Nanobody variants against the transcription regulator ArsR

The target is the transcription regulator ArsR from Thermotogota.

Target sequence: MIIIKENIKEHDYYVDIAEFFSAFADPTRLKILHVLLDGEKCVQKISTLLELNQSTCSHQLKLLKQYKLVKARREGKFIRYSLDDEHIEKIIKIGDEHVKGDD

Starting nanobody, numbered sequentially along the chain: QVQLQESGGGLVQAGGSLRLSCAASGFTVEYYRMGWYRQAPGKEREFVAAIYPLGPTEYADSVKGRFTISRDNAKNTVYLQMNSLKPEDTAVYYCAARKILDESGSYYWGQGTQVTVSS

Modelled complex:
Amino acid sequence: MIIIKENIKEHDYYVDIAEFFSAFADPTRLKILHVLLDGEKCVQKISTLLELNQSTCSHQLKLLKQYKLVKARREGKFIRYSLDDEHIEKIIKIGDEHVKGDD
Amino acid sequence: QVQLQESGGGLVQAGGSLRLSCAASGFTVEYYRMGWYRQAPGKEREFVAAIYPLGPTEYADSVKGRFTISRDNAKNTVYLQMNSLKPEDTAVYYCAARKILDESGSYYWGQGTQVTVSS
């Protein structure tokens, strides 16, 4: 096994941030993010609200977590998801405002 | 203990094809940026291809249309399909992995596999 640590180049940063924004660019992921605007929920609740298969919902939440759009908290036997931080909420709301034409 | 093991290199005539494999352990390839890099004698290591967790791929201009990166999440393996090979593709090919949005910028590297394209 060989581990070589290298700093991320400026180009790699822009590719990563582009991927971050791309994680928003999906109707199902956007619906999940909107459901989380009013607080954390478990996978079962999110799935019910959006009429999604639980395995599909869980997979989408894991992807959103890798891109730091959501975070997970273990509560007993359940995992609860919420928006990762205040910035994610702001991005969603600004996008909604822009698309709807509200100023 | 992260490990990356490349295989599939060898000697091939120009115009031929090879498929490289990179078997990973110690992490899940689906959640990492997985890539291929190459280094020819006397040259710096250069980017070849990458695949991101959401599926988008990135290629160096010199290999676009000839090389295809893919992954099999069930086998935790990444592939590089190399078609229409040219002598200038001769190099040691390395599999590389890094986390998305990782402030350290750390890469994990395999040992490399030699690809030699003869005319």

The structures and binding effects here are computed rather than measured, and may be mistaken.

1. We begin with the starting nanobody as the reference and make the swap Arg98→Tyr in CDR3, where the arginine forms a salt bridge with the target's Asp16. The swap is expected to reduce affinity. No reliable binding pose emerges, so we can only suspect that the lost charge pairing is responsible.

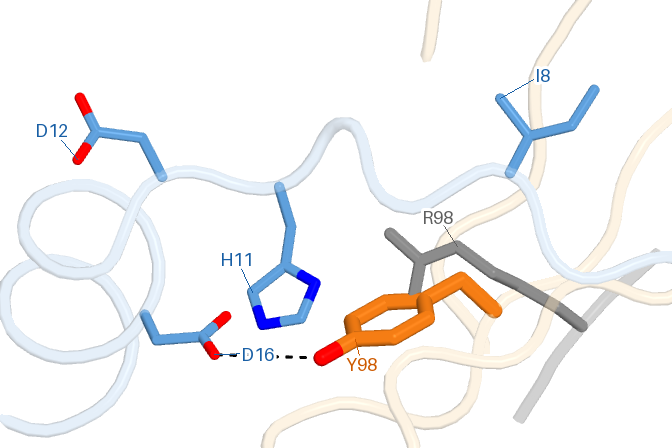
Arg98→Tyr near target Asp12 and Asp16, with the old side chain gray, the new one orange and target residues blue. Each close-up shows one of several predicted models, with close polar atoms joined by dashes; the description keeps to bonds found in a majority of the models.

2. This design combines Tyr31→Ser in CDR1 with Gly105→His and Tyr107→Val in CDR3. Tyr31 rests against the target's Leu63 and Gln66, Gly105 grazes its Glu6 and Ile8, and Tyr107 hydrogen-bonds to its Asp12. The result is expected to be a weaker binder than the reference. Its placement is uncertain, and although removing two aromatic side chains may be costly, no single swap can be blamed.

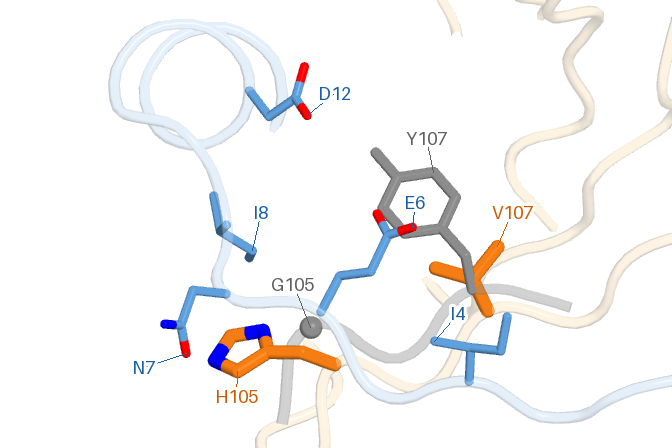
Tyr107→Val and Gly105→His near target Glu6, Ile8 and Asp12.

3. In CDR2, Glu58→Tyr replaces a side chain that hydrogen-bonds to the target's His11. This is expected to enhance affinity greatly, and the design becomes the reference. Tyr58 lies against target Val15 and Glu19 and hydrogen-bonds to the latter, while the binder's Arg98 gains a salt bridge to target Asp12. A neutral ring that covers valine and donates a hydrogen bond probably suits this acidic helix better than another negative charge.

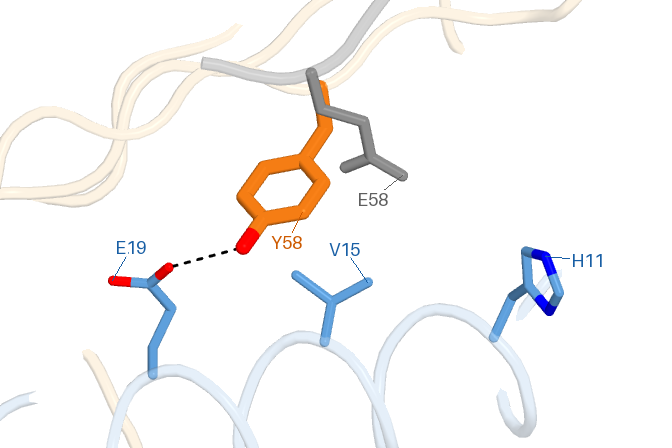
Glu58→Tyr beside target His11, Val15 and Glu19.

4. Also in CDR2, Pro53→Phe changes a residue that sits against the target's Tyr67. We expect a much weaker binder. The complex cannot be modelled with confidence, but the large ring may not fit, or the loop may miss proline's rigidity.

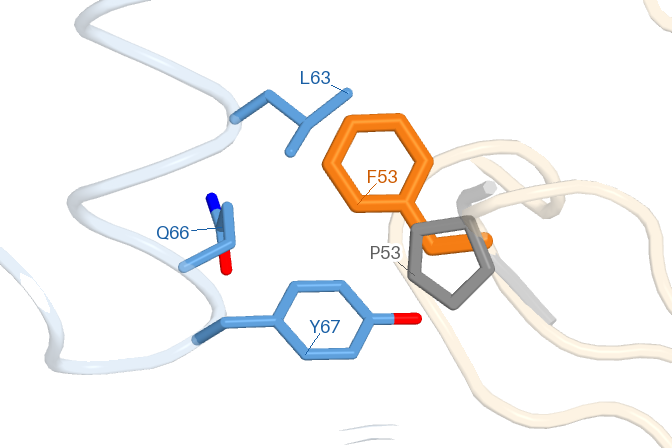
Pro53→Phe with target Leu63, Gln66 and Tyr67.

5. Gly105→Tyr adds a side chain at a CDR3 position that has no consistent target contact in the reference. Affinity is expected to improve, so this design is our new reference. Tyr105 only brushes the target's Ile8, Tyr13 and Asp16, which does little to explain the gain.

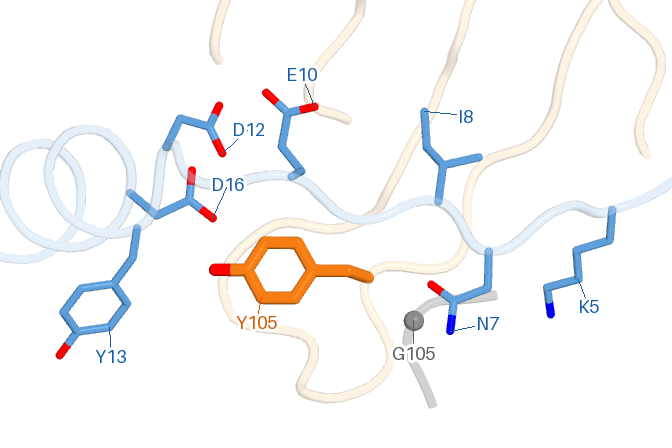
Gly105→Tyr near target Ile8, Tyr13 and Asp16.

6. Leu101→Glu alters a CDR3 residue that nestles among the target's Asp16, Phe20, Tyr67 and Lys68, with a backbone hydrogen bond to that lysine. The swap is expected to reduce affinity sharply. Of those partners, Glu101 touches only Lys68. A carboxylate is probably unwelcome between aromatic rings and close to an aspartate.

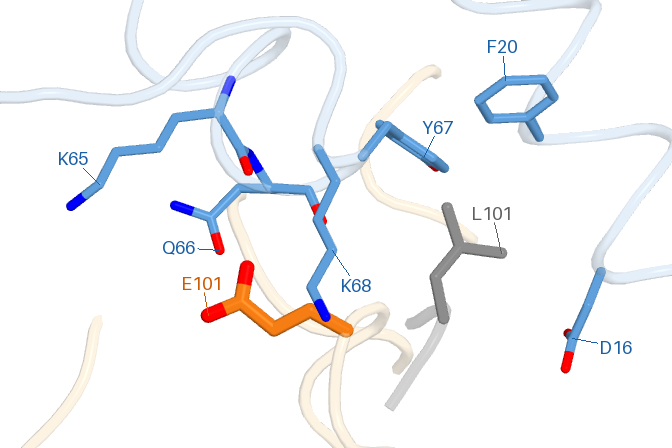
Leu101→Glu among target Asp16, Phe20, Tyr67 and Lys68.

7. Here Arg33→Tyr in CDR1 joins Leu101→Tyr and Ser104→Glu in CDR3. Arg33 forms a salt bridge with target Asp12, Leu101 occupies the site just described, and Ser104 skims target Asn7. This design is expected to bind far more weakly. Tyr101 keeps leucine's neighbors and hydrogen-bonds to the backbone of target Phe20, but neither Tyr33 nor Glu104 holds a lasting contact. The lost salt bridge may contribute, though the swaps cannot be separated.

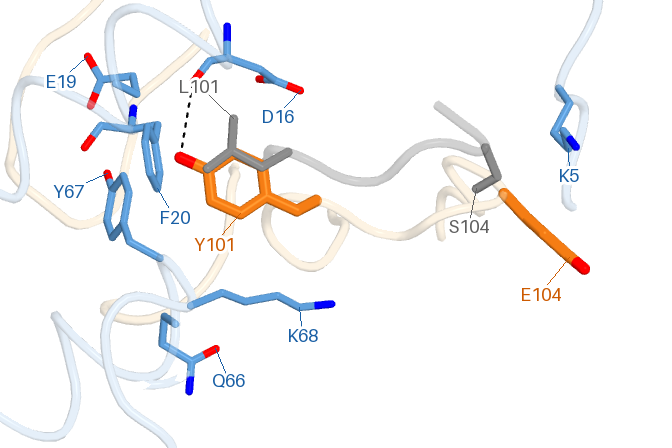
Leu101→Tyr and Ser104→Glu with target Lys5, Asp16, Phe20 and Tyr67.

8. Within CDR3, we combine Arg98→Lys, Ile100→Phe and Ser104→Asp. Arg98 pairs with the target's Asp16, Ile100 leans on its Gln66 and Tyr67, and Ser104 lightly meets its Asn7. Together the swaps are expected to reduce affinity greatly. Lys98 keeps the salt bridge, Asp104 finds no stable partner, and Phe100 contacts target Asp16, Glu19, Phe20 and Tyr67. The nanobody shifts on the target, perhaps to accommodate the larger ring.

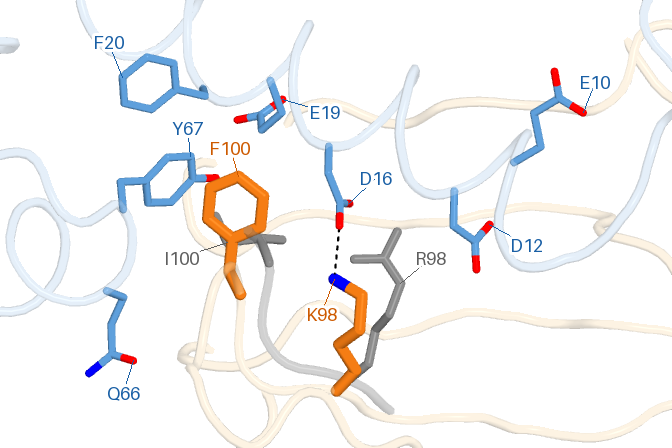
Ile100→Phe and Arg98→Lys near target Asp16, Phe20, Gln66 and Tyr67.

9. We return to Arg98→Tyr, now in a reference carrying Tyr58 and Tyr105, where the arginine still pairs with target Asp16. A much weaker binder is expected. Tyr98 touches target His11 instead, and the binder's Arg33 also loses its bridge to target Asp12. This suggests that positive charge at position 98 helps anchor the nanobody to the acidic helix.

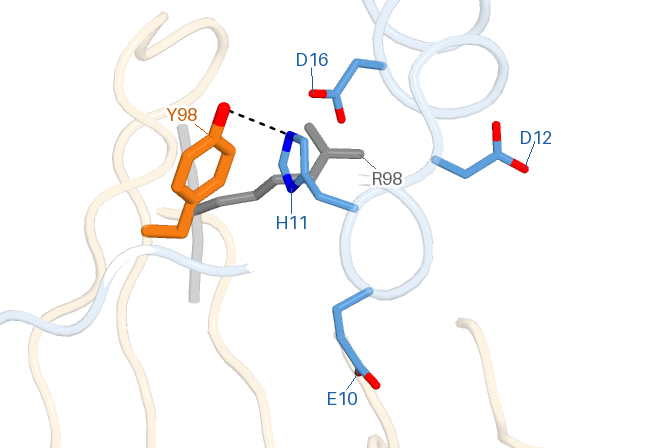
Arg98→Tyr beside target His11, Asp12 and Asp16.

10. Leu54→Ile moves a side-chain branch in CDR2. The leucine contacts the target's Ser22, Ala23 and Tyr67, and its backbone hydrogen-bonds to that tyrosine. Predicted affinity falls steeply. Ile54 keeps the hydrogen bond but trades Ser22 for target Arg29 and Leu63. Since both side chains are hydrophobic, shape is the likely issue, with branching next to the backbone fitting less well.

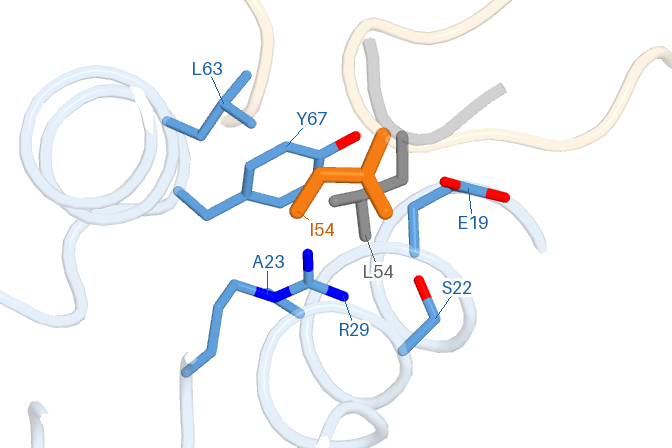
Leu54→Ile among target Ser22, Ala23, Arg29, Leu63 and Tyr67.

11. This design brings together Pro56→Asn in CDR2 with Ser104→Asp and Tyr105→Asn in CDR3. Pro56 rests on the target's Glu19, while Ser104 grazes its Asn7 and Tyr105 its Ile8, Tyr13 and Asp16. The combination is expected to be a stronger binder, and all three swaps enter the reference. Asn56 adds a hydrogen bond to Glu19, Asn105 settles against Ile8, and Asp104 just reaches target Lys5. The new hydrogen bond plausibly helps, but the credit belongs to the set.

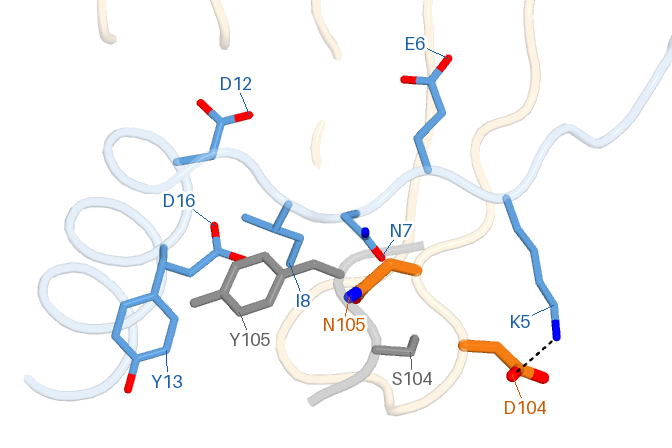
Tyr105→Asn and Ser104→Asp near target Lys5, Asn7 and Ile8.

12. Tyr58→Ile replaces the CDR2 ring that covers target Val15 and Glu19 and hydrogen-bonds to the glutamate. We expect this to reduce affinity greatly. Ile58 retains only Val15, suggesting that much of tyrosine's value lies in reaching Glu19.

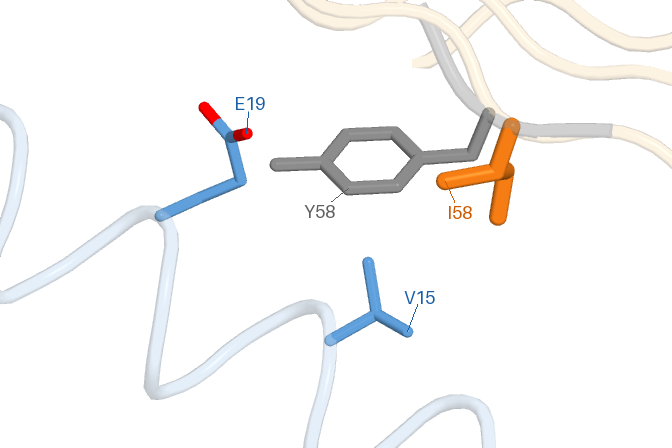
Tyr58→Ile beside target Val15 and Glu19.

13. With Pro53→Ser, we put a small polar residue where proline meets the target's Tyr67. The design is expected to be a weaker binder. Ser53 keeps that contact and adds a backbone hydrogen bond to Tyr67, but the binder's Arg33 and Ile100 lose target Asp12 and Gln66, respectively. As with phenylalanine here, the cost may come from giving up proline's control of loop shape.

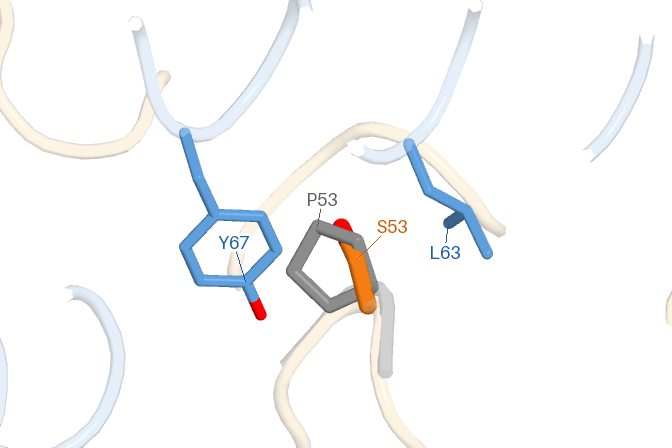
Pro53→Ser with target Leu63 and Tyr67.

14. Next come Leu54→Gly, Asn56→Arg and Leu101→Phe together. Leu54 touches the target's Ser22, Ala23 and Tyr67, Asn56 hydrogen-bonds to its Glu19, and Leu101 lies against its Asp16, Phe20 and Tyr67. Affinity is expected to drop sharply. In a shifted pose, Gly54 keeps only the backbone bond to Tyr67, while Phe101 adds target Lys68. Arg56 forms a salt bridge with Glu19 but approaches target Arg29. Lost packing and charge repulsion could both contribute.

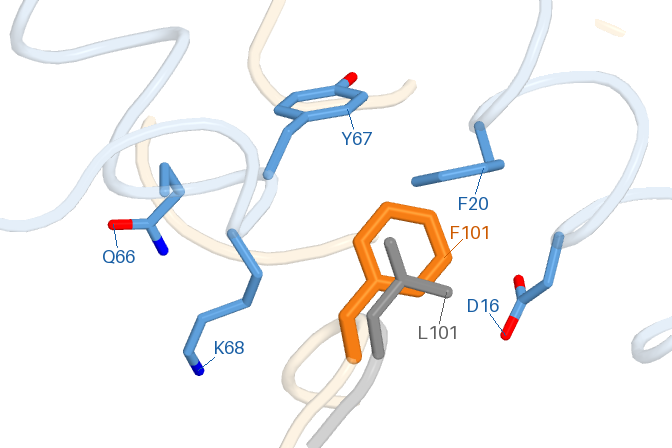
Leu101→Phe among target Asp16, Phe20, Tyr67 and Lys68.

15. Ile100→Leu reshapes the CDR3 side chain lying against target Gln66 and Tyr67. The swap is expected to leave affinity essentially unchanged, and the reference keeps isoleucine. Leu100 touches the same residues, so this position seems to accept either branching pattern.

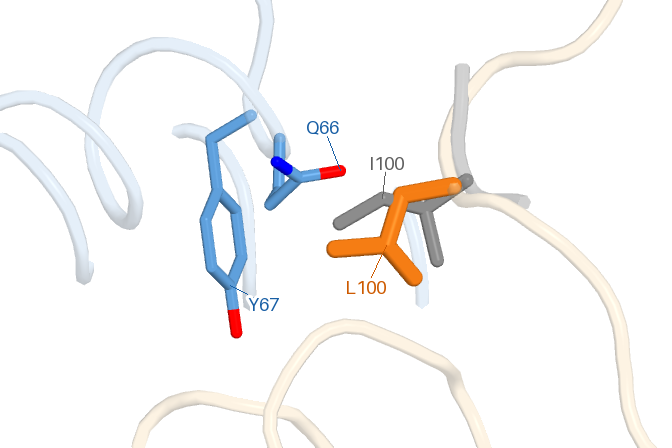
Ile100→Leu beside target Gln66 and Tyr67.

16. Glu30→Gln, Leu54→Thr and Asp104→His place one swap in each CDR. Glu30 hydrogen-bonds to the target's His59, Leu54 meets its Ser22, Ala23 and Tyr67, and Asp104 brushes its Lys5. This is expected to be a far weaker binder. Gln30 keeps its bond, and His104 only skims target Glu6. Thr54 hydrogen-bonds to target Glu19 but loses Ala23 and the backbone bond to Tyr67. That fits a preference for leucine, although this design does not isolate it.

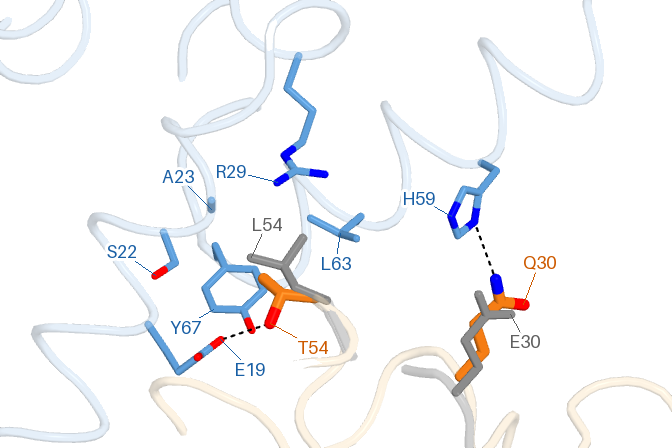
Leu54→Thr and Glu30→Gln with target Glu19, Ala23, His59 and Tyr67.

The best overall is design 11, which is expected to be a much stronger binder than the start. Its net changes are Pro56→Asn, Glu58→Tyr, Ser104→Asp and Gly105→Asn, and its interface is modelled with confidence.

Final sequence: QVQLQESGGGLVQAGGSLRLSCAASGFTVEYYRMGWYRQAPGKEREFVAAIYPLGNTYYADSVKGRFTISRDNAKNTVYLQMNSLKPEDTAVYYCAARKILDEDNSYYWGQGTQVTVSS

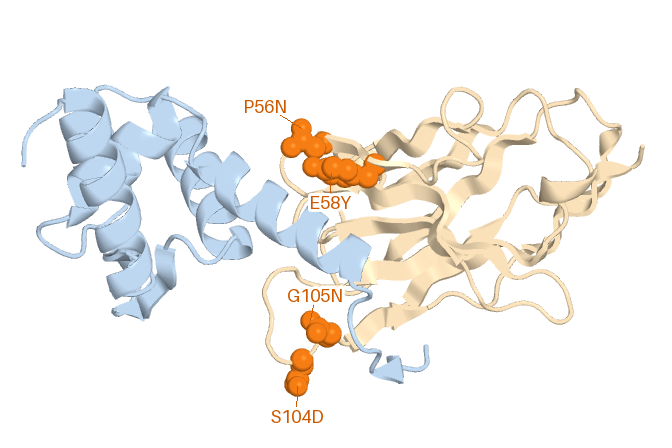
The final complex, with the target pale blue, the binder pale orange and side chains that differ from the start as orange spheres.

What does this target want from a binder? Along its acidic helix, the predictions favor positive charges and hydrogen-bond donors. The binder's Arg33 and Arg98 pair with target Asp12 and Asp16, while its Asn56 and Tyr58 engage target Glu19. Among these, single swaps support Arg98 and Tyr58 most directly.

Around the target's Tyr67, they favor well-fitted nonpolar side chains on the binder: proline at 53, leucine at 54 and 101, and either isoleucine or leucine at 100. The binder's Tyr31 covers target Leu63 and Gln66, and its Tyr107, Tyr108 and Trp109 line the target's N-terminal strand, though none of these is tested alone. Preferences at binder positions 104 and 105 are less clear.

For predicted affinity, the changes to avoid are removing the positive charge at 98, placing an acid at 101, giving up the tyrosine at 58 or the proline at 53, and replacing Leu54, even with isoleucine.